A lone phenylalanine, set on a loop among charged and polar neighbours, was the most distinctive residue of this site on an archaeal DUF371 domain-containing protein. The binder was a 72-residue minibinder that met it with two helices. Every structure and binding effect described here was computed, and none was measured.

Target sequence: MKEEVVARGHPNVRATHRTTLEVTKEKDLTPRGDCIIGVRADKSLKDFNDEIKDWLRKGMPVLIEVLLPDYGLKDFLKAYGSPKLTFKHETDIVIRKSEFVCDRTLAIKSSKSARDIDREIVELLKDPKTELLLIVKPLKK

Starting binder: PSEDEKFLQELREELRELQKRVEEFIEVLQEYRNARSSGDEEKSAKLFYELKRIAIDILDDIHMIERLLRRR

Folding the sequences together gives this model.
């Protein structure tokens, strides 16, 4: 069981945010969007499959992969769901180091934020042609 | 550094992040006000969305501080 989100890079990807990581369906990104690593995503939280939503709503752990398939590069983070997750937001997917939940939140208590993502990956994500896969799967020990 | 020094350094970093987000909010609020005054609807909508995101970041920063204090 897993969920996959396909997104693209953008020239303004900086990935310097200390506490969050974001992928969005929006096309626009300014330098102020320092948590965003991917734009023009094909899915939002409302589109996640029910099995993953149910897992996350139970507060269960997930492994989240940030994968650049054209380059064979990937990064990983561990995070947790929460019973407070809504899965209603239409554009933004936010992963947080904190325990804060809003409509944009996918997961909390993340081991990594945007600034923790491999800088080689971030540099490649400055190219709007670069494909990004965000892969969310249950973390079973 | 000692565990107390690491804790205090982390707390200072989170407070500086909070301060930075408050200053960003003030800056974007001014831009929003200017865009409203000039009738630029597209810019106004983008700036208002940005204000909402910064406000959420401020709330998130506060939750990070609370979590840090709770671990103590």

The binder's first helix faced the target's Arg18, Arg32 and Asp34. Its second ran from the target's Asp28, past Glu22 and Asp92 on the strands, to Arg96 and the phenylalanine, Phe100. Each step mutated the current lead, initially this starting binder.

## Step 1: E31L/I56V

E31L/I56V yielded a binder predicted to grip the target about as firmly as the starting design. On the first helix, Leu31 gave up a salt bridge to the target's Arg32 and only grazed it. On the second, the smaller Val56 still rested against the target's Phe100. That bridge seemed dispensable here, unless the valine offset its loss. The lead was unchanged.

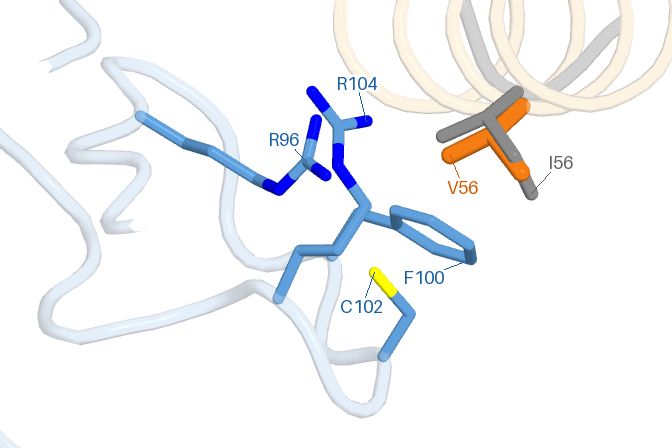
I56V beside the target's Arg96, Phe100, Cys102 and Arg104, with the old side chain gray, the new one orange and target residues blue. These views use one predicted model apiece and draw its polar contacts as dashes; the text counts only contacts that most of the models share.

## Step 2: E17V/Y49N

The E17V/Y49N mutant looked like a setback in the predictions. The binder's Glu17 had lain against the target's Arg18, and its Tyr49 had hydrogen-bonded to the target's Asp92. Valine lacks the charge and asparagine the reach, but the mutant could not be placed reliably on the target, so the cause remained uncertain. Both mutations were dropped.

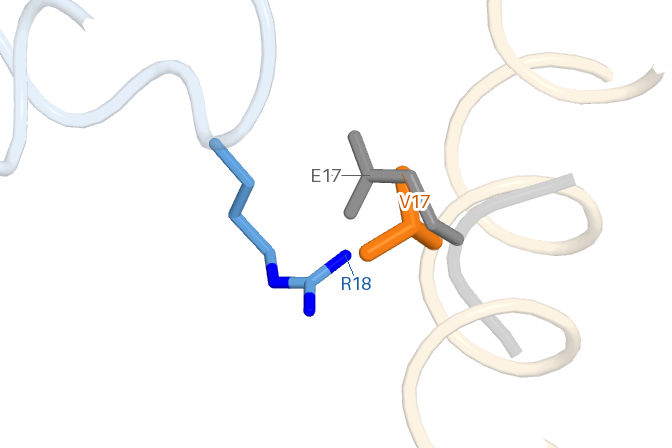
E17V with the target's Arg18.

## Step 3: E13L/E24W/V28A

E13L/E24W/V28A, all on the first helix, strengthened predicted binding. Glu24 had made no lasting contact, whereas Trp24 lay against the target's Arg32 and Asp34. Ala28 only brushed Arg32, which the valine had pressed against, and Leu13 exchanged a salt bridge with the target's Arg18 for packing. An indole offers a broad face to an arginine, so Trp24 was a plausible, though unisolated, source of the gain. The binder's Glu50 also acquired a hydrogen bond to the target's Thr30. This became the current lead.

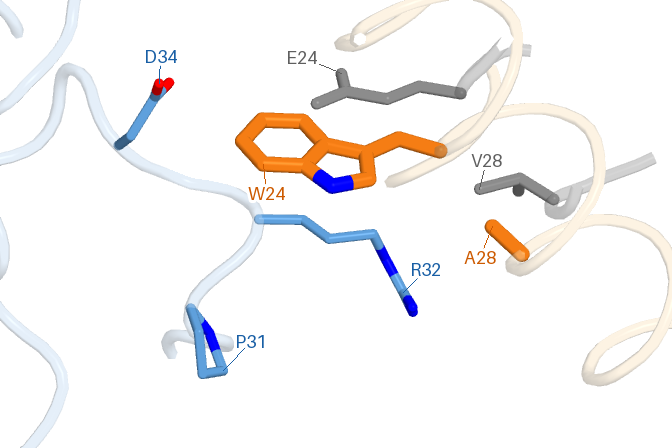
E24W and V28A with the target's Pro31, Arg32 and Asp34.

## Step 4: E50D/R53H/R67Q

The E50D/R53H/R67Q variant was predicted to bind worse. On the second helix, Glu50 had engaged the target's Thr30 and Arg32, and the shorter Asp50 held neither. His53 lost the salt bridge to the target's Glu22, though it bonded to Asp92 and touched Arg104. Gln67 moved a hydrogen bond from the target's Lys97 backbone to that of Glu99. The two lost salt bridges probably outweighed the new contacts, and the lead stood.

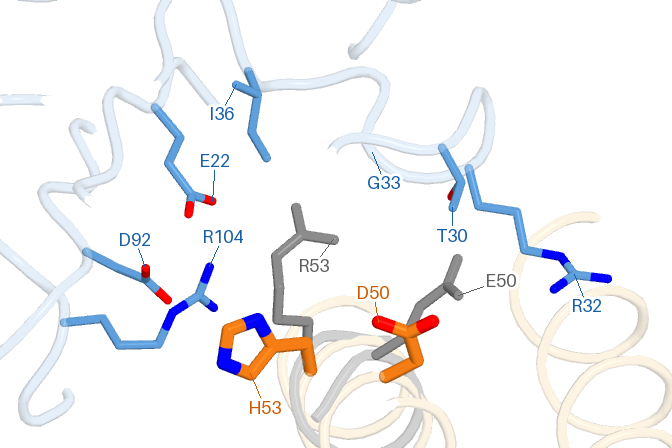
R53H and E50D with the target's Glu22, Thr30, Arg32, Asp92 and Arg104.

## Step 5: K52G/D60E

For K52G/D60E, the computed effect on binding was neutral. Position 52 made no stable contact before or after. Glu60 preserved the aspartate's contacts with the target's Arg96, Ser98 and Phe100, adding packing on Arg96 but losing a hydrogen bond to Thr19. Glycine tends to loosen a helix and might have masked a benefit from the longer acid. Neither mutation was kept.

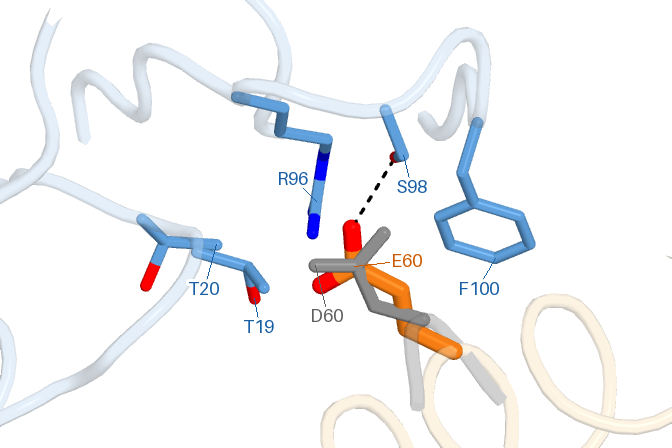
D60E with the target's Thr19, Arg96, Ser98 and Phe100.

## Step 6: E17D/K46S

E17D/K46S gave a binder expected to hold the target more firmly than the current lead. Glu17 had touched the target's Arg18 while lying close to the like-charged Asp34. The shorter Asp17 formed a salt bridge with Arg18 and escaped that repulsion. On the second helix, Ser46 replaced the lysine's salt bridge to the target's Asp28 with a hydrogen bond. Better placement of the acid may have explained the gain, and both mutations were carried forward.

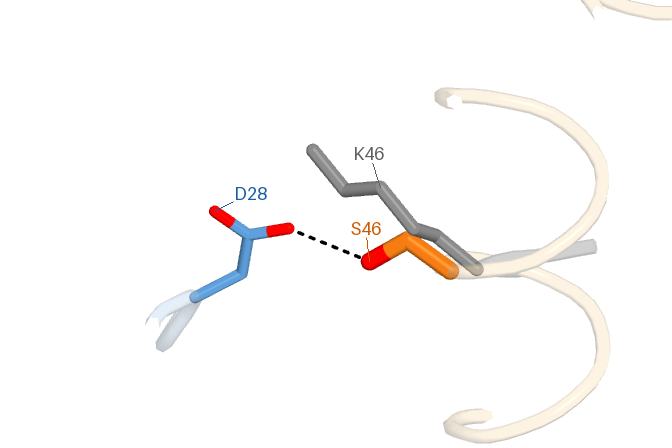
K46S with the target's Asp28.

## Step 7: Y49R/D60E

The Y49R/D60E mutant looked like an improvement in the model. Tyr49 had lain against the target's Glu26 and hydrogen-bonded to Thr91, while Arg49 kept the packing and added a salt bridge to Glu26. Glu60 again added packing on the target's Arg96. Since D60E had been neutral alongside K52G, the arginine, facing an acidic patch, was the likelier contributor, although the different partners and backgrounds left this open. The pair joined the lead.

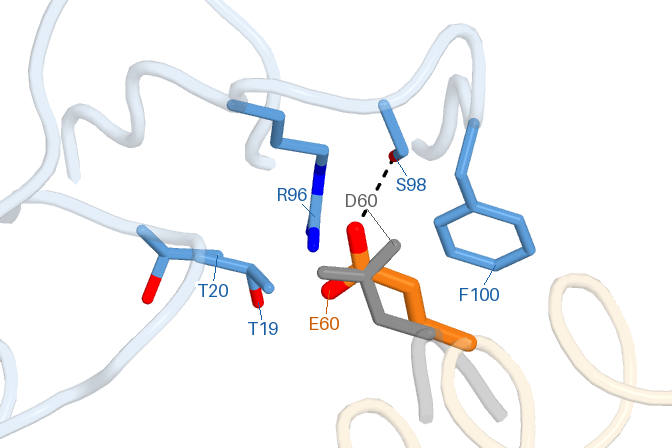
D60E with the target's Thr19, Thr20, Arg96, Ser98 and Phe100.

## Step 8: D61F/M64L

D61F/M64L increased the modelled strength of binding. Asp61 had had no regular partner, but Phe61 settled against the target's His17, and the binder's Asp57 gained a hydrogen bond to the same histidine. Leu64 made less contact with the target's Ser98 than the methionine had. Pairing two aromatic rings seemed the more natural explanation for the gain. This variant took over as the lead.

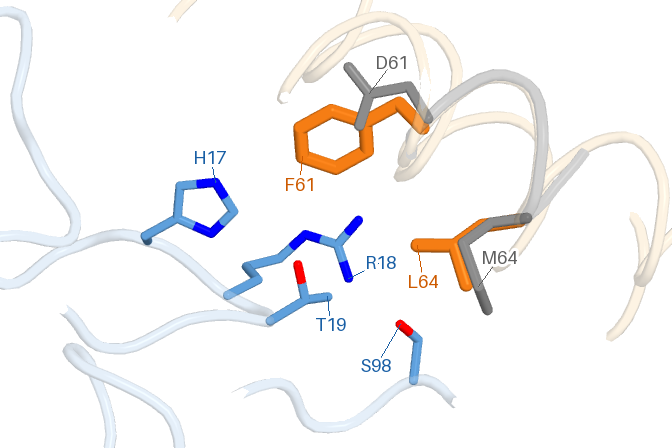
D61F and M64L with the target's His17, Arg18, Thr19 and Ser98.

## Step 9: E27T/R49K/E60Q

The E27T/R49K/E60Q variant bound less well in the calculations. Thr27, on the first helix, lost a salt bridge to the target's Arg32, while Lys49 preserved the one to Glu26. Gln60 hydrogen-bonded to the target's Thr19, Arg96 and Ser98 but could not pair charges with Arg96. Removing two acids that faced arginines probably cost more than neutral hydrogen bonds returned. The lead was retained.

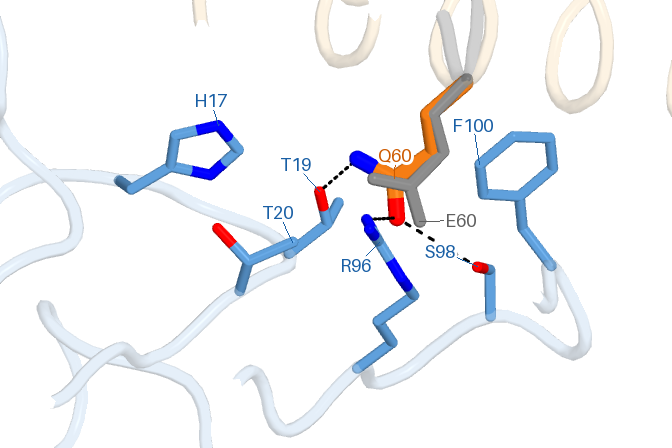
E60Q with the target's His17, Thr19, Arg96, Ser98 and Phe100.

## Step 10: D17L/I54P/D57E

The predicted effect of D17L/I54P/D57E was strongly unfavorable, and the binder adopted a different pose. Leu17 lay against the target's Arg32 and Gly33, with the salt bridge to Arg18 gone. Glu57 lost the aspartate's hold on the target's His17, and Pro54 lost the isoleucine's glancing contact with Arg32. Proline breaks a helix's backbone hydrogen bonding and may have distorted the second helix, though the lost polar contacts could also have mattered. All three were discarded.

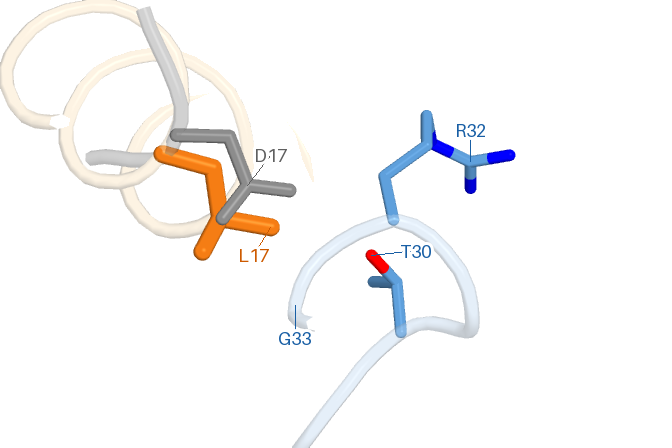
D17L with the target's Thr30, Arg32 and Gly33, the old binder laid onto the new pose.

## Step 11: R21N/E60N

R21N/E60N produced a binder with a weaker predicted grip than the current lead. Arg21, on the first helix, had paired with the target's Asp34, whereas Asn21 found no partner. Asn60 kept the target's Ser98 and Phe100 but let go of Arg96. A new salt bridge from the binder's Arg67 to the target's Glu99 apparently did not make up for the two lost, and the lead stayed.

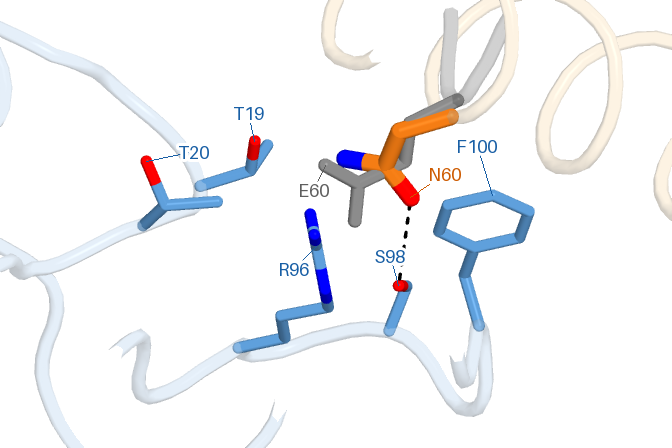
E60N with the target's Thr19, Arg96, Ser98 and Phe100.

## Step 12: E31M/E60D

The E31M/E60D mutant appeared, by computation, to lose ground. Met31 surrendered the salt bridge to the target's Arg32. Asp60 kept its bridge to the target's Arg96 but no longer packed against it, and the binder's Ser46 lost its bond to the target's Asp28. Leucine at 31 had been tolerated in an earlier background, which hinted that the length of the acid at 60 mattered. Neither mutation was adopted.

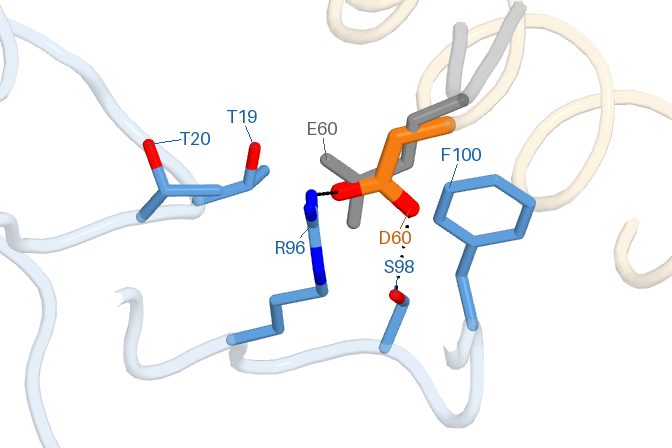
E60D with the target's Thr19, Arg96, Ser98 and Phe100.

## Step 13: E14N/H63W

E14N/H63W tightened predicted binding. His63 had touched only the target's Phe100, while the larger Trp63 covered both Glu99 and Phe100, and the binder's Leu64 closed on the target's Ser98. Asn14 exchanged a salt bridge with the target's Arg18 for a hydrogen bond. Wider aromatic coverage of the phenylalanine loop was the likely benefit, though the two mutations were never separated. This became the current lead.

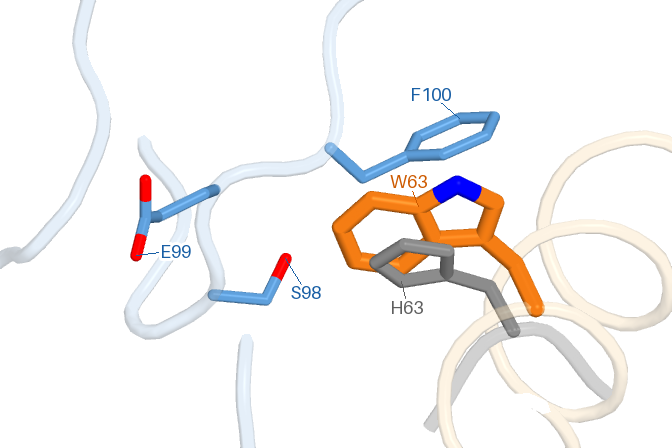
H63W with the target's Ser98, Glu99 and Phe100.

## Step 14: E31Q/E50D

The E31Q/E50D variant was expected to bind the target less well. Gln31 reduced a salt bridge with the target's Arg32 to a hydrogen bond. Asp50 kept its polar links to Thr30 and Arg32 but no longer packed on the arginine. The binder's Arg53 also lost the target's Glu26 and Arg104, suggesting that shortening the acid disturbed a wider network. The lead did not change.

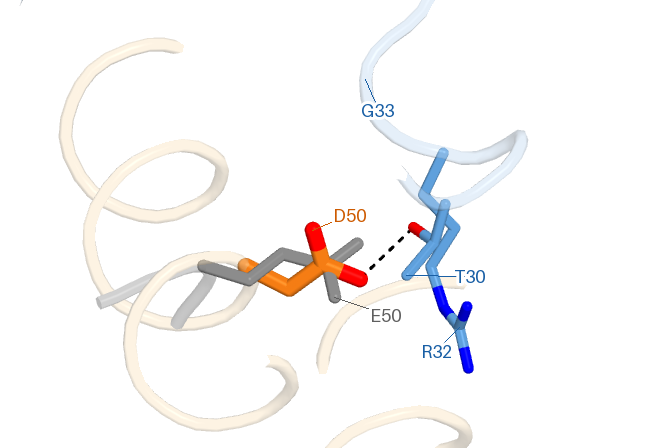
E50D with the target's Thr30, Arg32 and Gly33.

## Step 15: E50K/R53W

For E50K/R53W, the modelled effect on binding was severely unfavorable. Lys50 put a positive charge where glutamate had paired with the target's Arg32, and it merely skimmed Glu26, Asp28 and Thr30. Arg53 had bridged the target's Glu22, Glu26 and Asp92, whereas Trp53 offered a hydrogen bond to Glu22 and packing on Gly33 and Arg104. Bulk seemed a poor substitute for charge in this acidic cluster, and the pair was rejected.

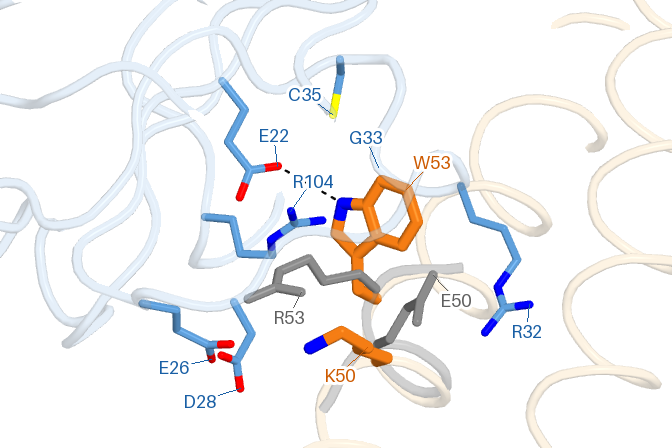
R53W and E50K with the target's Glu22, Glu26, Asp28, Arg32, Gly33 and Arg104.

## Step 16: R49E/E50D

R49E/E50D left a binder predicted to hold on less firmly than the current lead. Glu49 turned a salt bridge with the target's Glu26 into a meeting of like charges. Asp50 kept its polar contacts but lost packing on the target's Thr30 and Arg32, and the binder's Arg53 again let go of Glu26. Repulsion and shortened reach probably both contributed, and the lead remained.

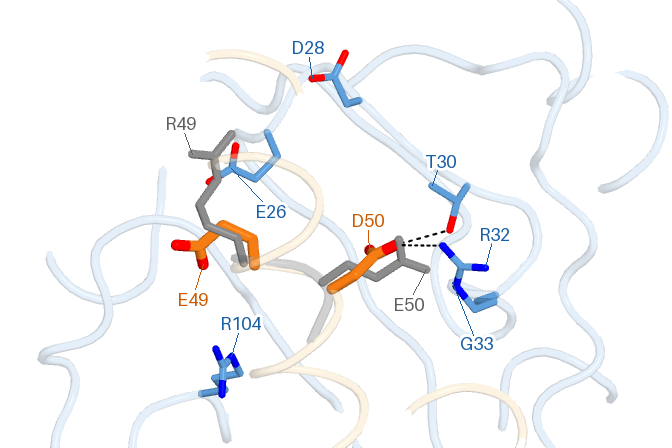
E50D and R49E with the target's Glu26, Asp28, Thr30, Arg32 and Arg104.

## What the target favored

The best design was the lead from step 13, carrying E13L/E14N/E17D/E24W/V28A/K46S/Y49R/D60E/D61F/H63W/M64L. It was predicted to bind far better than the starting design, with a confidently modelled interface.

Final binder: PSEDEKFLQELRLNLRDLQKRVEWFIEALQEYRNARSSGDEEKSASLFRELKRIAIDILEFIWLIERLLRRR

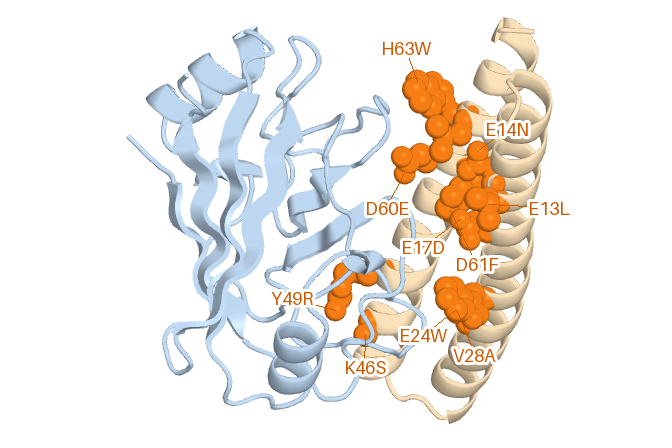
The whole final complex, with the target pale blue, the binder pale orange and side chains that differ from the start as orange spheres.

The predictions favored a core of matched charges on the second helix: arginines at binder positions 49 and 53 facing the target's Glu22, Glu26 and Asp92, and glutamates at 50 and 60 reaching its Arg32 and Arg96. On the first helix they favored Asp17 against the target's Arg18, Arg21 against Asp34, and Glu27 against Arg32.

They also favored aromatic side chains over the target's loops, with the binder's Trp24 on Arg32 and Asp34, Phe61 on His17, and Trp63 on Glu99 and Phe100. Because mutations always came in groups, each individual preference remained an inference.

The changes to avoid, by these predictions, were shortening or reversing the acid at 50, neutralizing the one at 60, removing the arginine at 53, and placing an acid at 49, a hydrophobic residue at 17 or a proline within the second helix.